# Side-chain swaps in a minibinder for NADH-quinone oxidoreductase subunit C

The target, bacterial NADH-quinone oxidoreductase subunit C: MSFRIYNILADRFGKDTLLYFDDTLNPYIQVAPELIQTLCIFMRYNPALKFSFLFSLCGVDYPEKNQITMVYHLFSMKQKMLWVLKTSVRREHPELESIESVWKTAGWFEREIYDLLGVKFTNHSNMKRLLLPDGWVGHPLRKDYEEPLFYHDMETSRHRVS

The starting minibinder: MDVVDIIVDKFNPKELISLIIFLAKLHEETGDPVVALLILAFNHYIRAGGKRKEKIRELLKKFYSEVTEEEKKEIEEFVELILKEQNQ

Predicted complex (target, then binder):
């Protein structure tokens, strides 16, 4: 149950550090970027939680709010549950701690976000553009990321915040 | 038949998410960067519409051709499990 998991997190981190939104199709917690790595470590390794898999991480650009929001999609085999975390950084200096040390897949998502939106993930082991050996450089996924309107259909620029 | 075509033509969104979770587990076990690229591409596939899905299908095929034979066997076993569950 989503509220039970929130209570575990609130007991550990203090309820005033977490914003819980449970009236949506996918409940989520929003947290300050300074806490994201510590929260992720707790969610992966706490025996009652065991969110062992990060299966999606994307960045959402909100130019009118001057922020970029990272959206983390976690899965727990133990809880048989999907969970969403969100954190926002300022667009001028978009920087936060990498969670690559928590889930290996995070490193790949973070490189993609860096390539698309310029978010710097500190302490990332290999923070560079997402390039592949030989014929993989410049593949269509990268070209699509350079077209803001396409990514805007997930969280569209002129209309993705509304 | 191409495994990618089976996945994108026969899996519903919940089954695609299950596949992505399976691939995340496989990447944790192997560290293979090509599996990570499959994860990224499938994440984009779920969100894409129309002609974008067609472009991503071709990229998925290119990435899938580069995974190891052992990884292909594991992915094929997962796909067969999903197809069997569809027929229940």
């Amino acid at each position: 149950m989503s509220f039970r998991i929130y209570n575990i997190l609130a007991d550990r981190f203090g309820k005033d550090t977490l914003l819980y939104f449970d009236d949506t199709l996918n409940p989520y917690i929003q947290v300050a970027p300074e806490l994201i790595q510590t929260l992720c470590i707790f969610m992966r390794y706490n025996p009652a939680l065991k969110f062992s898999f990060l299966f999606s991480l994307c960045g959402v650009d909100y130019p009118e709010k001057n922020q970029i929001t990272m959206v983390y999609h976690l899965f727990s085999m133990k809880q048989k549950m999907l969970w969403v975390l969100k954190t926002s950084v300022r667009r001028e200096h978009p920087e936060l701690e990498s969670i690559e040390s928590v889930w290996k897949t995070a490193g790949w998502f973070e490189r993609e976000i860096y390539d698309l939106l310029g978010v710097k993930f500190t302490n990332h082991s290999n923070m560079k553009r997402l390039l592949l050996p030989d014929g993989w450089v410049g593949h269509p996924l990268r070209k699509d990321y350079e077209e803001p309107l396409f990514y805007h259909d997930m969280e569209t620029s002129r209309h993705r915040v509304s | 038949m191409d495994v990618v075509d089976i996945i994108v033509d026969k899996f519903n969104p919940k089954e695609l998410i299950s596949l992505i979770i399976f691939l995340a587990k496989l990447h944790e076990e192997t560290g293979d960067p090509v599996v990570a690229l499959l994860i990224l591409a499938f994440n984009h596939y779920i969100r894409a519409g129309g002609k974008r899905k067609e472009k991503i299908r071709e990229l998925l095929k290119k990435f899938y051709s580069e995974v190891t034979e052992e990884e292909k066997k594991e992915i094929e076993e997962f796909v067969e499990l999903i197809l069997k569950e569809q027929n229940q």

All structures and binding outcomes here are computed predictions, and none comes from an assay.

## Aspartate 2 to glutamate, valine 34 to lysine, arginine 52 to glutamate

The starting binder is the first template, the design each mutant must beat. Its Asp2 has no steady partner, Val34 grazes target Trp136, and Arg52 forms a salt bridge with target Asp144. What do these swaps do?

Predicted binding is essentially unchanged. Glu2 and Lys34 make no lasting contact and Glu52 only brushes target Val137, so the bridge seems dispensable.

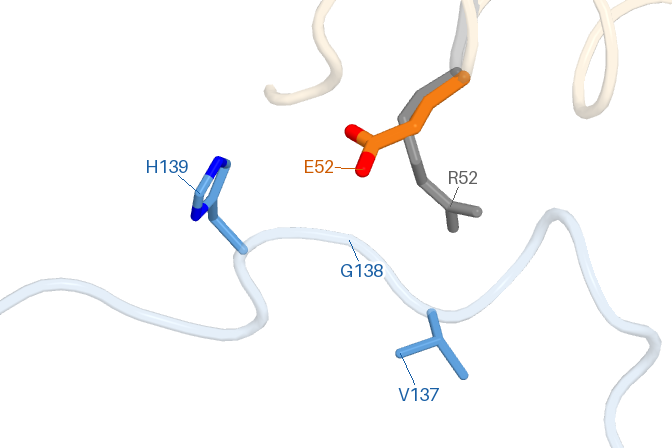
Arginine 52 to glutamate near target Val137 and Gly138, with old side chains gray, new ones orange and target residues blue. The close-ups each come from a single predicted structure, whose polar contacts are dashed; the discussion ignores those that don't recur across predictions.

## Arginine 52 to phenylalanine

What if a ring replaces the binder arginine that pairs with target Asp144?

The result is a predicted loss. The binder shifts, and Phe52 barely reaches target Pro140 and Leu141. Since glutamate also gives up the bridge, a poorly buried ring is the likelier cause.

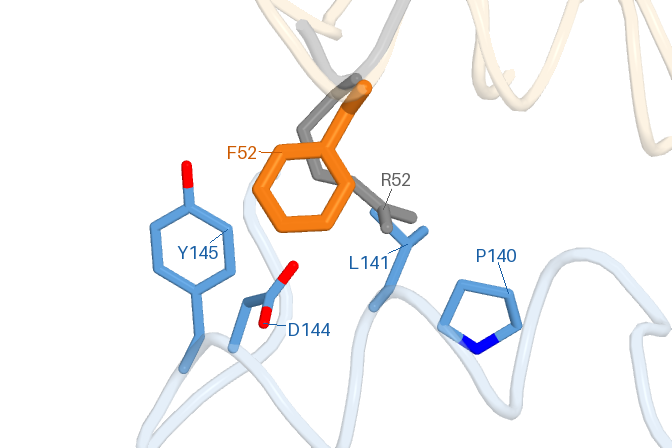
Arginine 52 to phenylalanine near target Pro140, Leu141 and Asp144.

## Isoleucine 20 to valine, glutamate 28 to lysine, leucine 37 to valine

Ile20 rests on target Phe55, and Leu37 on target Leu132 and Trp136. Glu28 forms a salt bridge with target Arg44 and backbone hydrogen bonds with target Lys104. How does this mutant fare?

It suffers a large predicted loss, with no reliable docking arrangement. Trimmed packing or reversed charge could be responsible.

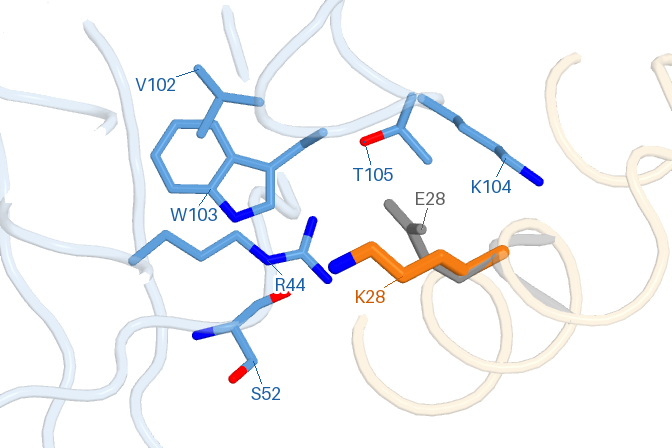
Glutamate 28 to lysine near target Arg44 and Lys104.

## Glutamate 28 to lysine

What happens when only the binder's partner for target Arg44 and Lys104 changes?

Again the predicted loss is large and the placement uncertain. This swap suffices alone, probably because it breaks the bridge and sets a positive charge beside two others.

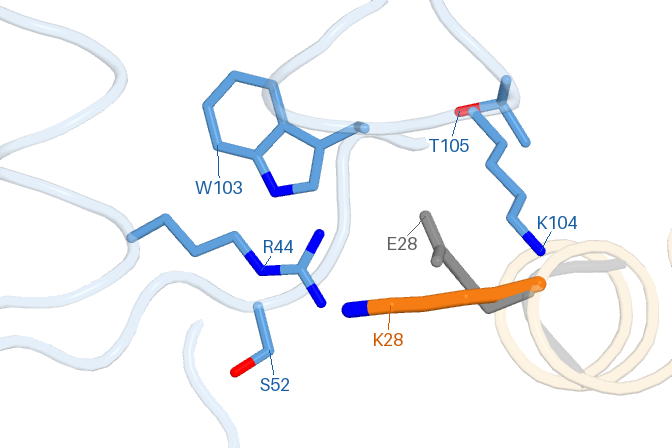
Glutamate 28 to lysine beside target Arg44, Trp103 and Lys104.

## Isoleucine 21 to valine, glutamate 28 to arginine, leucine 37 to phenylalanine

Ile21 packs against target Phe53, Phe55 and Phe75, while Glu28 and Leu37 hold the contacts just described. How does this combination compare?

A large predicted loss follows, without a dependable fit. Arg28 plausibly repeats lysine's charge problem, leaving the other swaps unjudged.

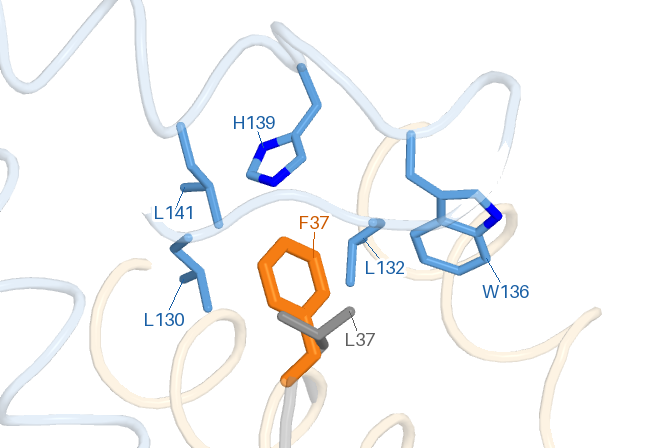
Leucine 37 to phenylalanine near target Leu132 and Trp136.

## Lysine 62 to leucine

Binder Lys62 only skims target Trp136. What does a hydrophobic replacement do?

It brings a large predicted loss and no trustworthy complex. So faint a contact does not explain this.

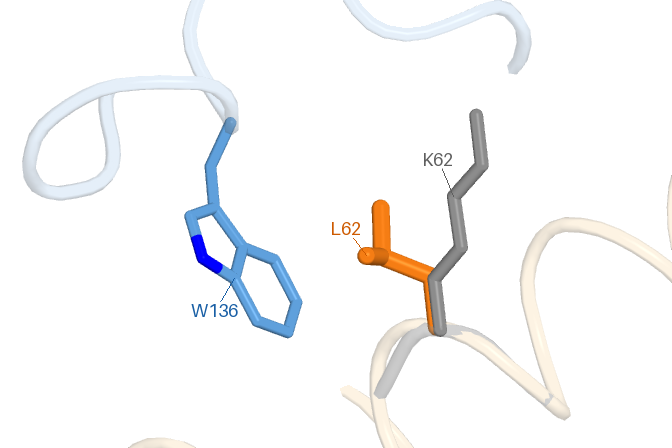
Lysine 62 to leucine near target Trp136.

## Histidine 27 to leucine

Binder His27 lies against target Lys104 and Thr105. How does leucine compare?

This is a predicted gain, and the mutant becomes the template. Leu27 keeps both partners, perhaps suiting their nonpolar carbons better than a polar ring does. The binder also shifts toward the target's tail: Asp32 and Val34 meet target Arg158, and Leu37 meets target Ser157.

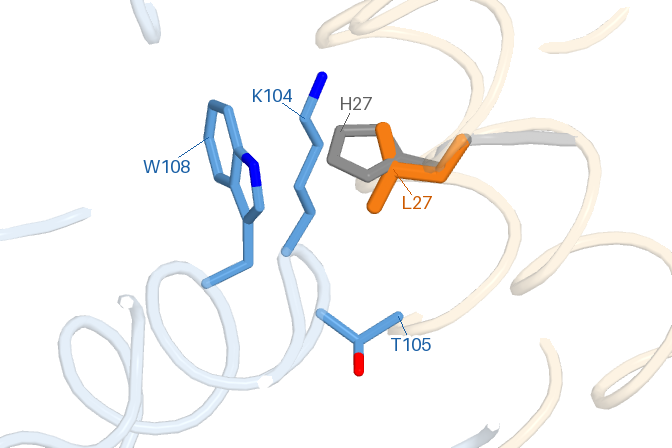
Histidine 27 to leucine by target Lys104 and Thr105.

## Isoleucine 20 to threonine, alanine 41 to isoleucine, arginine 47 to glutamate

Ile20 touches target Phe55, Ala41 touches target Trp136, and Arg47 hydrogen-bonds to target Ser56. What follows from swapping all three?

The predicted loss is large. Thr20 still meets target Phe55, but Ile41 has no steady partner, and neither Glu47 nor binder Asn43 bonds to target Ser56. Losing those bonds may matter, though no swap is isolated.

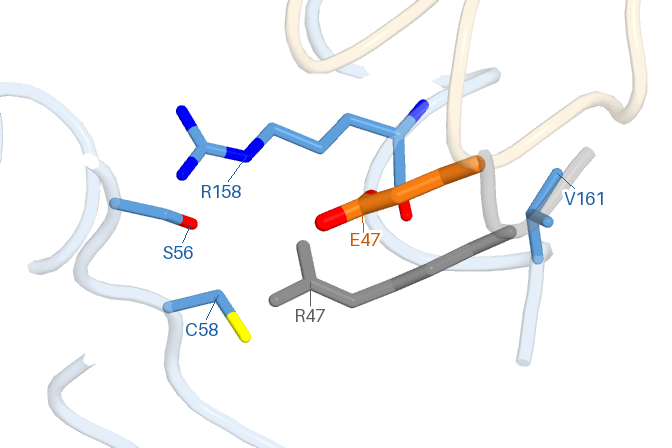
Arginine 47 to glutamate near target Ser56 and Cys58.

## Glutamate 66 to glutamine

Binder Glu66 now hydrogen-bonds to target Ser157 and Arg158. Does its charge matter?

The prediction hardly moves, and the template stays. Gln66 loses these bonds and other tail contacts vanish as the binder shifts, suggesting that the target's tail contributes little.

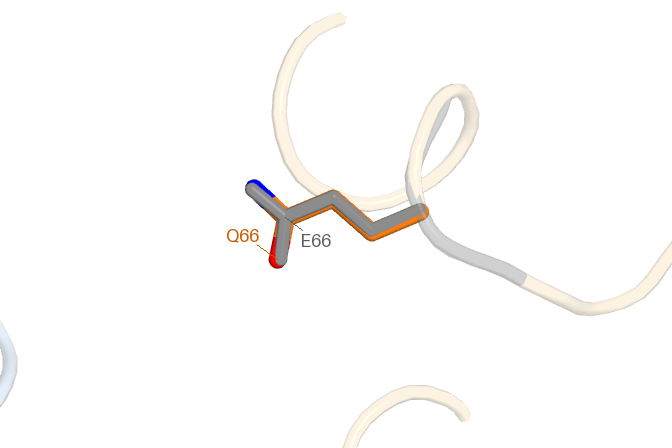
Glutamate 66 to glutamine, with no target residue close enough to draw.

## Isoleucine 21 to valine, proline 33 to leucine, asparagine 43 to aspartate

Ile21 sits among the target's phenylalanines, Pro33 meets target Trp108 and Arg158, and Asn43 hydrogen-bonds to target Ser56 and the Phe55 backbone. What is the combined effect?

No convincing complex emerges, a large predicted loss. Aspartate lacks asparagine's hydrogen-donating amide, one possible cause among three.

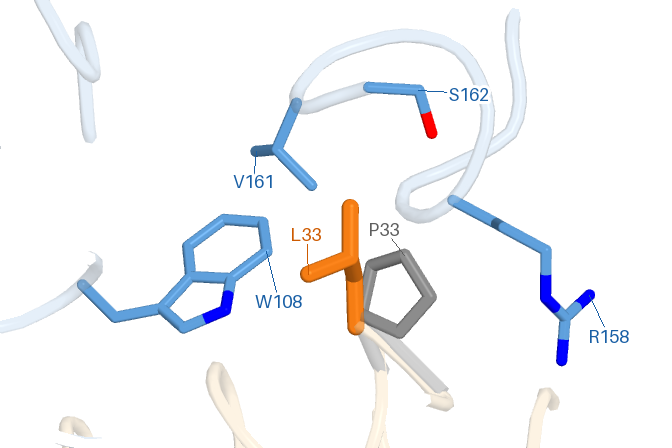
Proline 33 to leucine near target Trp108 and Arg158.

## Valine 34 to lysine, arginine 52 to glutamate, lysine 73 to serine

In this template Val34 contacts target Arg158, Arg52 grazes target Trp136 and Gly138, and Lys73 has no steady partner. Where does this mutant land?

It comes out about level in prediction and is not kept. Glu52 rests on target Val137, while Lys34 and Ser73 hold nothing. These positions appear peripheral.

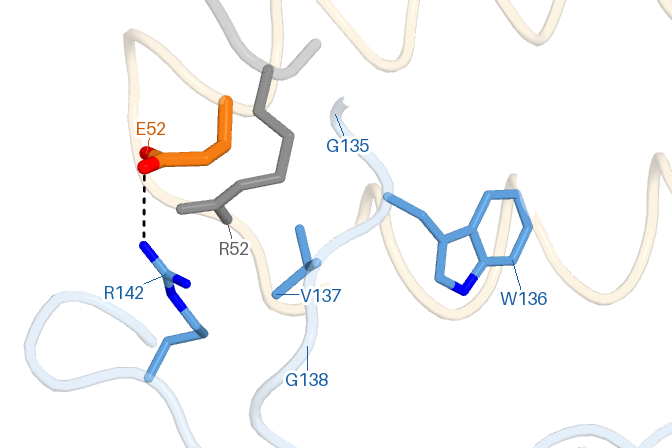
Arginine 52 to glutamate beside target Trp136, Val137 and Gly138.

## Leucine 40 to valine, alanine 41 to tyrosine, isoleucine 56 to tyrosine

Leu40 packs against target Phe109 and Trp136, Ala41 against that same tryptophan, and Ile56 against no steady target partner. What does resizing them do?

The mutant takes a large predicted loss and has no settled placement. Valine may leave a gap, or the tyrosines may crowd their neighbours.

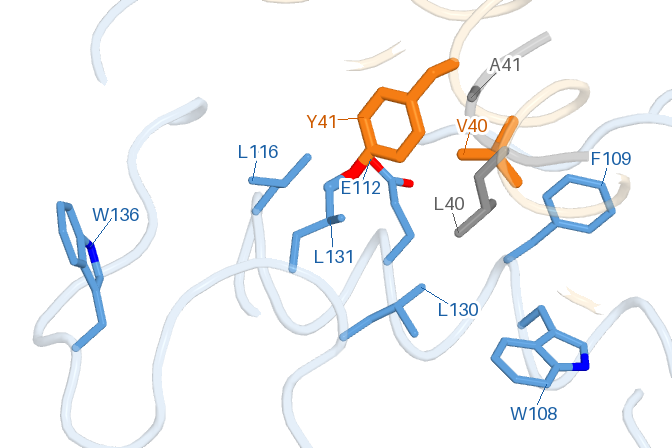
Leucine 40 to valine and alanine 41 to tyrosine near target Phe109 and Trp136.

## Asparagine 43 to glutamate

Binder Asn43 bonds to target Ser56 and the Phe55 backbone. Can a longer, acidic side chain stand in?

A large predicted loss results. Glu43 keeps target Ser56 and Phe109 as partners, but the backbone bond disappears and the binder shifts. This target strand probably needs a hydrogen donor, which neither charged glutamate nor aspartate supplies.

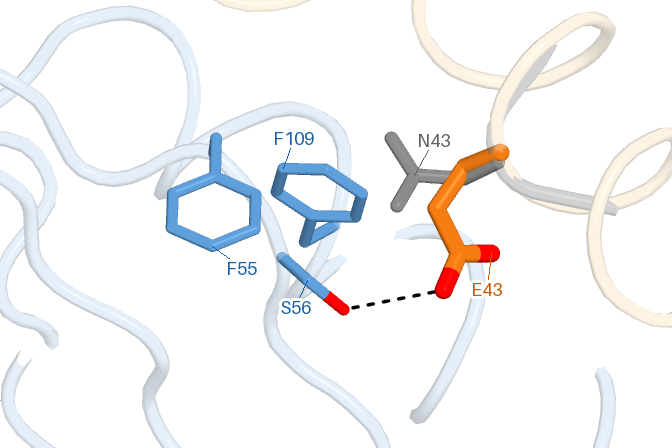
Asparagine 43 to glutamate by target Phe55, Ser56 and Phe109.

## Alanine 24 to arginine, leucine 40 to methionine, lysine 62 to histidine

Ala24 lightly touches target Phe53 and Thr105, Leu40 leans on target Phe109 and Trp136, and Lys62 brushes target Ser157. How do these swaps fare?

They give a large predicted loss, with docking left uncertain. Arginine may not fit alanine's space, but position 62 has already proved sensitive alone.

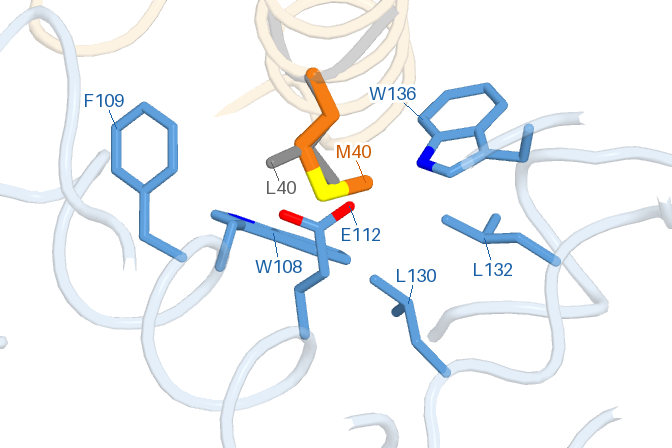
Leucine 40 to methionine near target Phe109 and Trp136.

## Leucine 27 to tyrosine, valine 34 to aspartate, phenylalanine 63 to tryptophan

Leu27 meets target Lys104 and Thr105, Val34 meets target Arg158, and Phe63 meets target Trp136 and Ser157. What do larger rings and an acid bring?

They bring a predicted loss. Tyr27 adds a hydrogen bond to target Trp108 and Trp63 reaches target Pro133, while Asp34 holds nothing and the binder shifts. These contacts do not readily explain the loss.

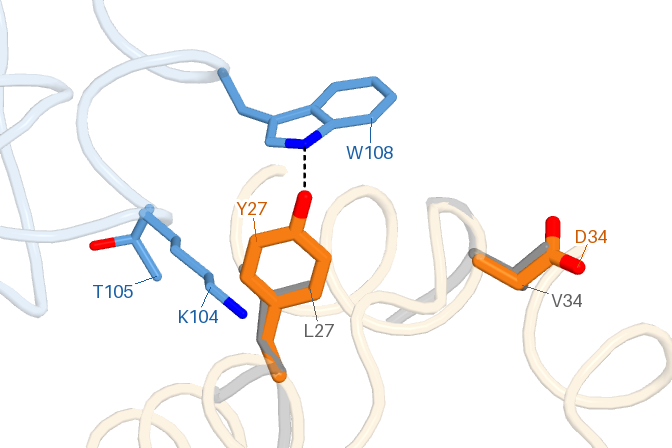
Leucine 27 to tyrosine and valine 34 to aspartate, with target Lys104, Thr105 and Trp108.

## Leucine 27 to arginine, leucine 40 to tryptophan, alanine 41 to leucine

Leu27 adjoins target Lys104 and Thr105, Leu40 adjoins target Phe109, and both Leu40 and Ala41 touch target Trp136. What if all three grow?

The predicted loss is large, and no credible fit remains. Repulsion from target Lys104 and crowding near target Trp136 are both plausible.

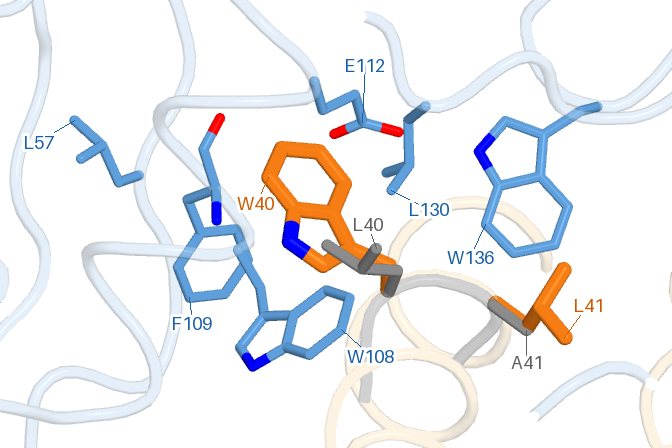
Leucine 40 to tryptophan and alanine 41 to leucine near target Phe109 and Trp136.

## Isoleucine 20 to leucine, lysine 25 to tryptophan, alanine 41 to glycine

Ile20, Lys25 and Ala41 lie against target Phe55, Phe53 and Trp136, respectively. How does this mutant compare?

It yields a predicted gain and becomes the template. Leu20 and Trp25 keep their partners, Gly41 only grazes target Trp136, and binder Arg47 now reaches target Cys58. Better packing on the phenylalanines may help, as may the room glycine leaves, but the credit cannot be divided.

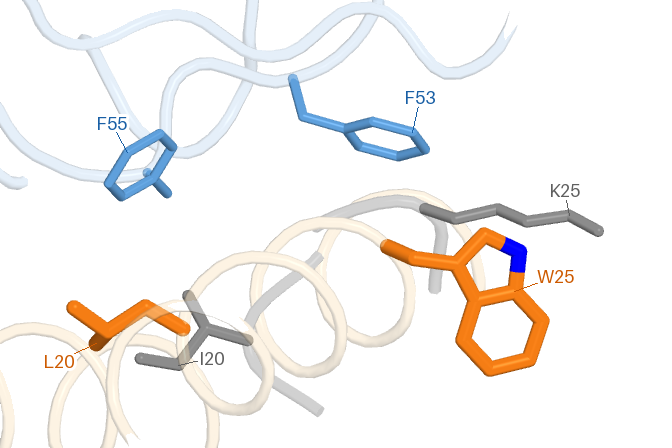
Isoleucine 20 to leucine and lysine 25 to tryptophan by target Phe53 and Phe55.

## What the predictions favor

The best design carries Leu20, Trp25, Leu27 and Gly41, with a confidently modelled interface and a large predicted gain over the start.

Its sequence: MDVVDIIVDKFNPKELISLLIFLAWLLEETGDPVVALLILGFNHYIRAGGKRKEKIRELLKKFYSEVTEEEKKEIEEFVELILKEQNQ

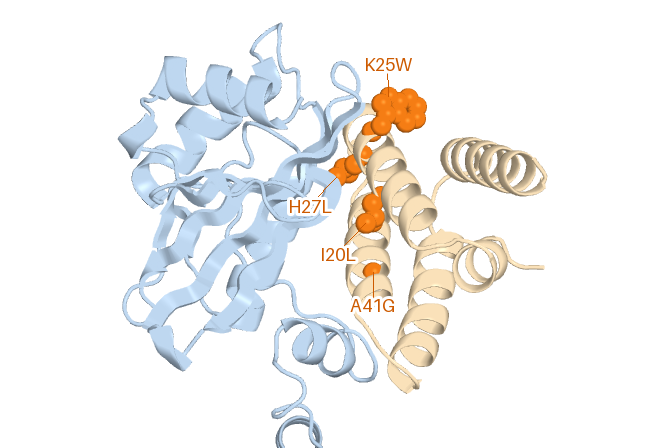
The final complex, with the target pale blue, the binder pale orange and changed side chains as orange spheres.

The predictions favor hydrophobic binder residues over the target's aromatic surface. Ile17, Leu20, Ile21, Ala24 and Trp25 cover target Phe53 and Phe55; Pro33, Ala36, Ile39 and Leu40 cover target Trp108 and Phe109; and Leu59 and Phe63 meet target Trp136. Leucine is preferred at binder position 27, against target Lys104 and Thr105.

Single swaps support two polar anchors on the binder: an acid at 28 facing target Arg44, and asparagine at 43 for the target's Phe55 backbone and Ser56. Binder His44 and Arg47 add hydrogen bonds to target Glu112 and Ser56.

In the binder, the predictions argue against positive charge at 28, acids at 43, phenylalanine at 52 and leucine at 62. Replacing Leu40 or enlarging residue 41 also looks risky, though both are seen only alongside other swaps. Contacts with the target's tail appear optional.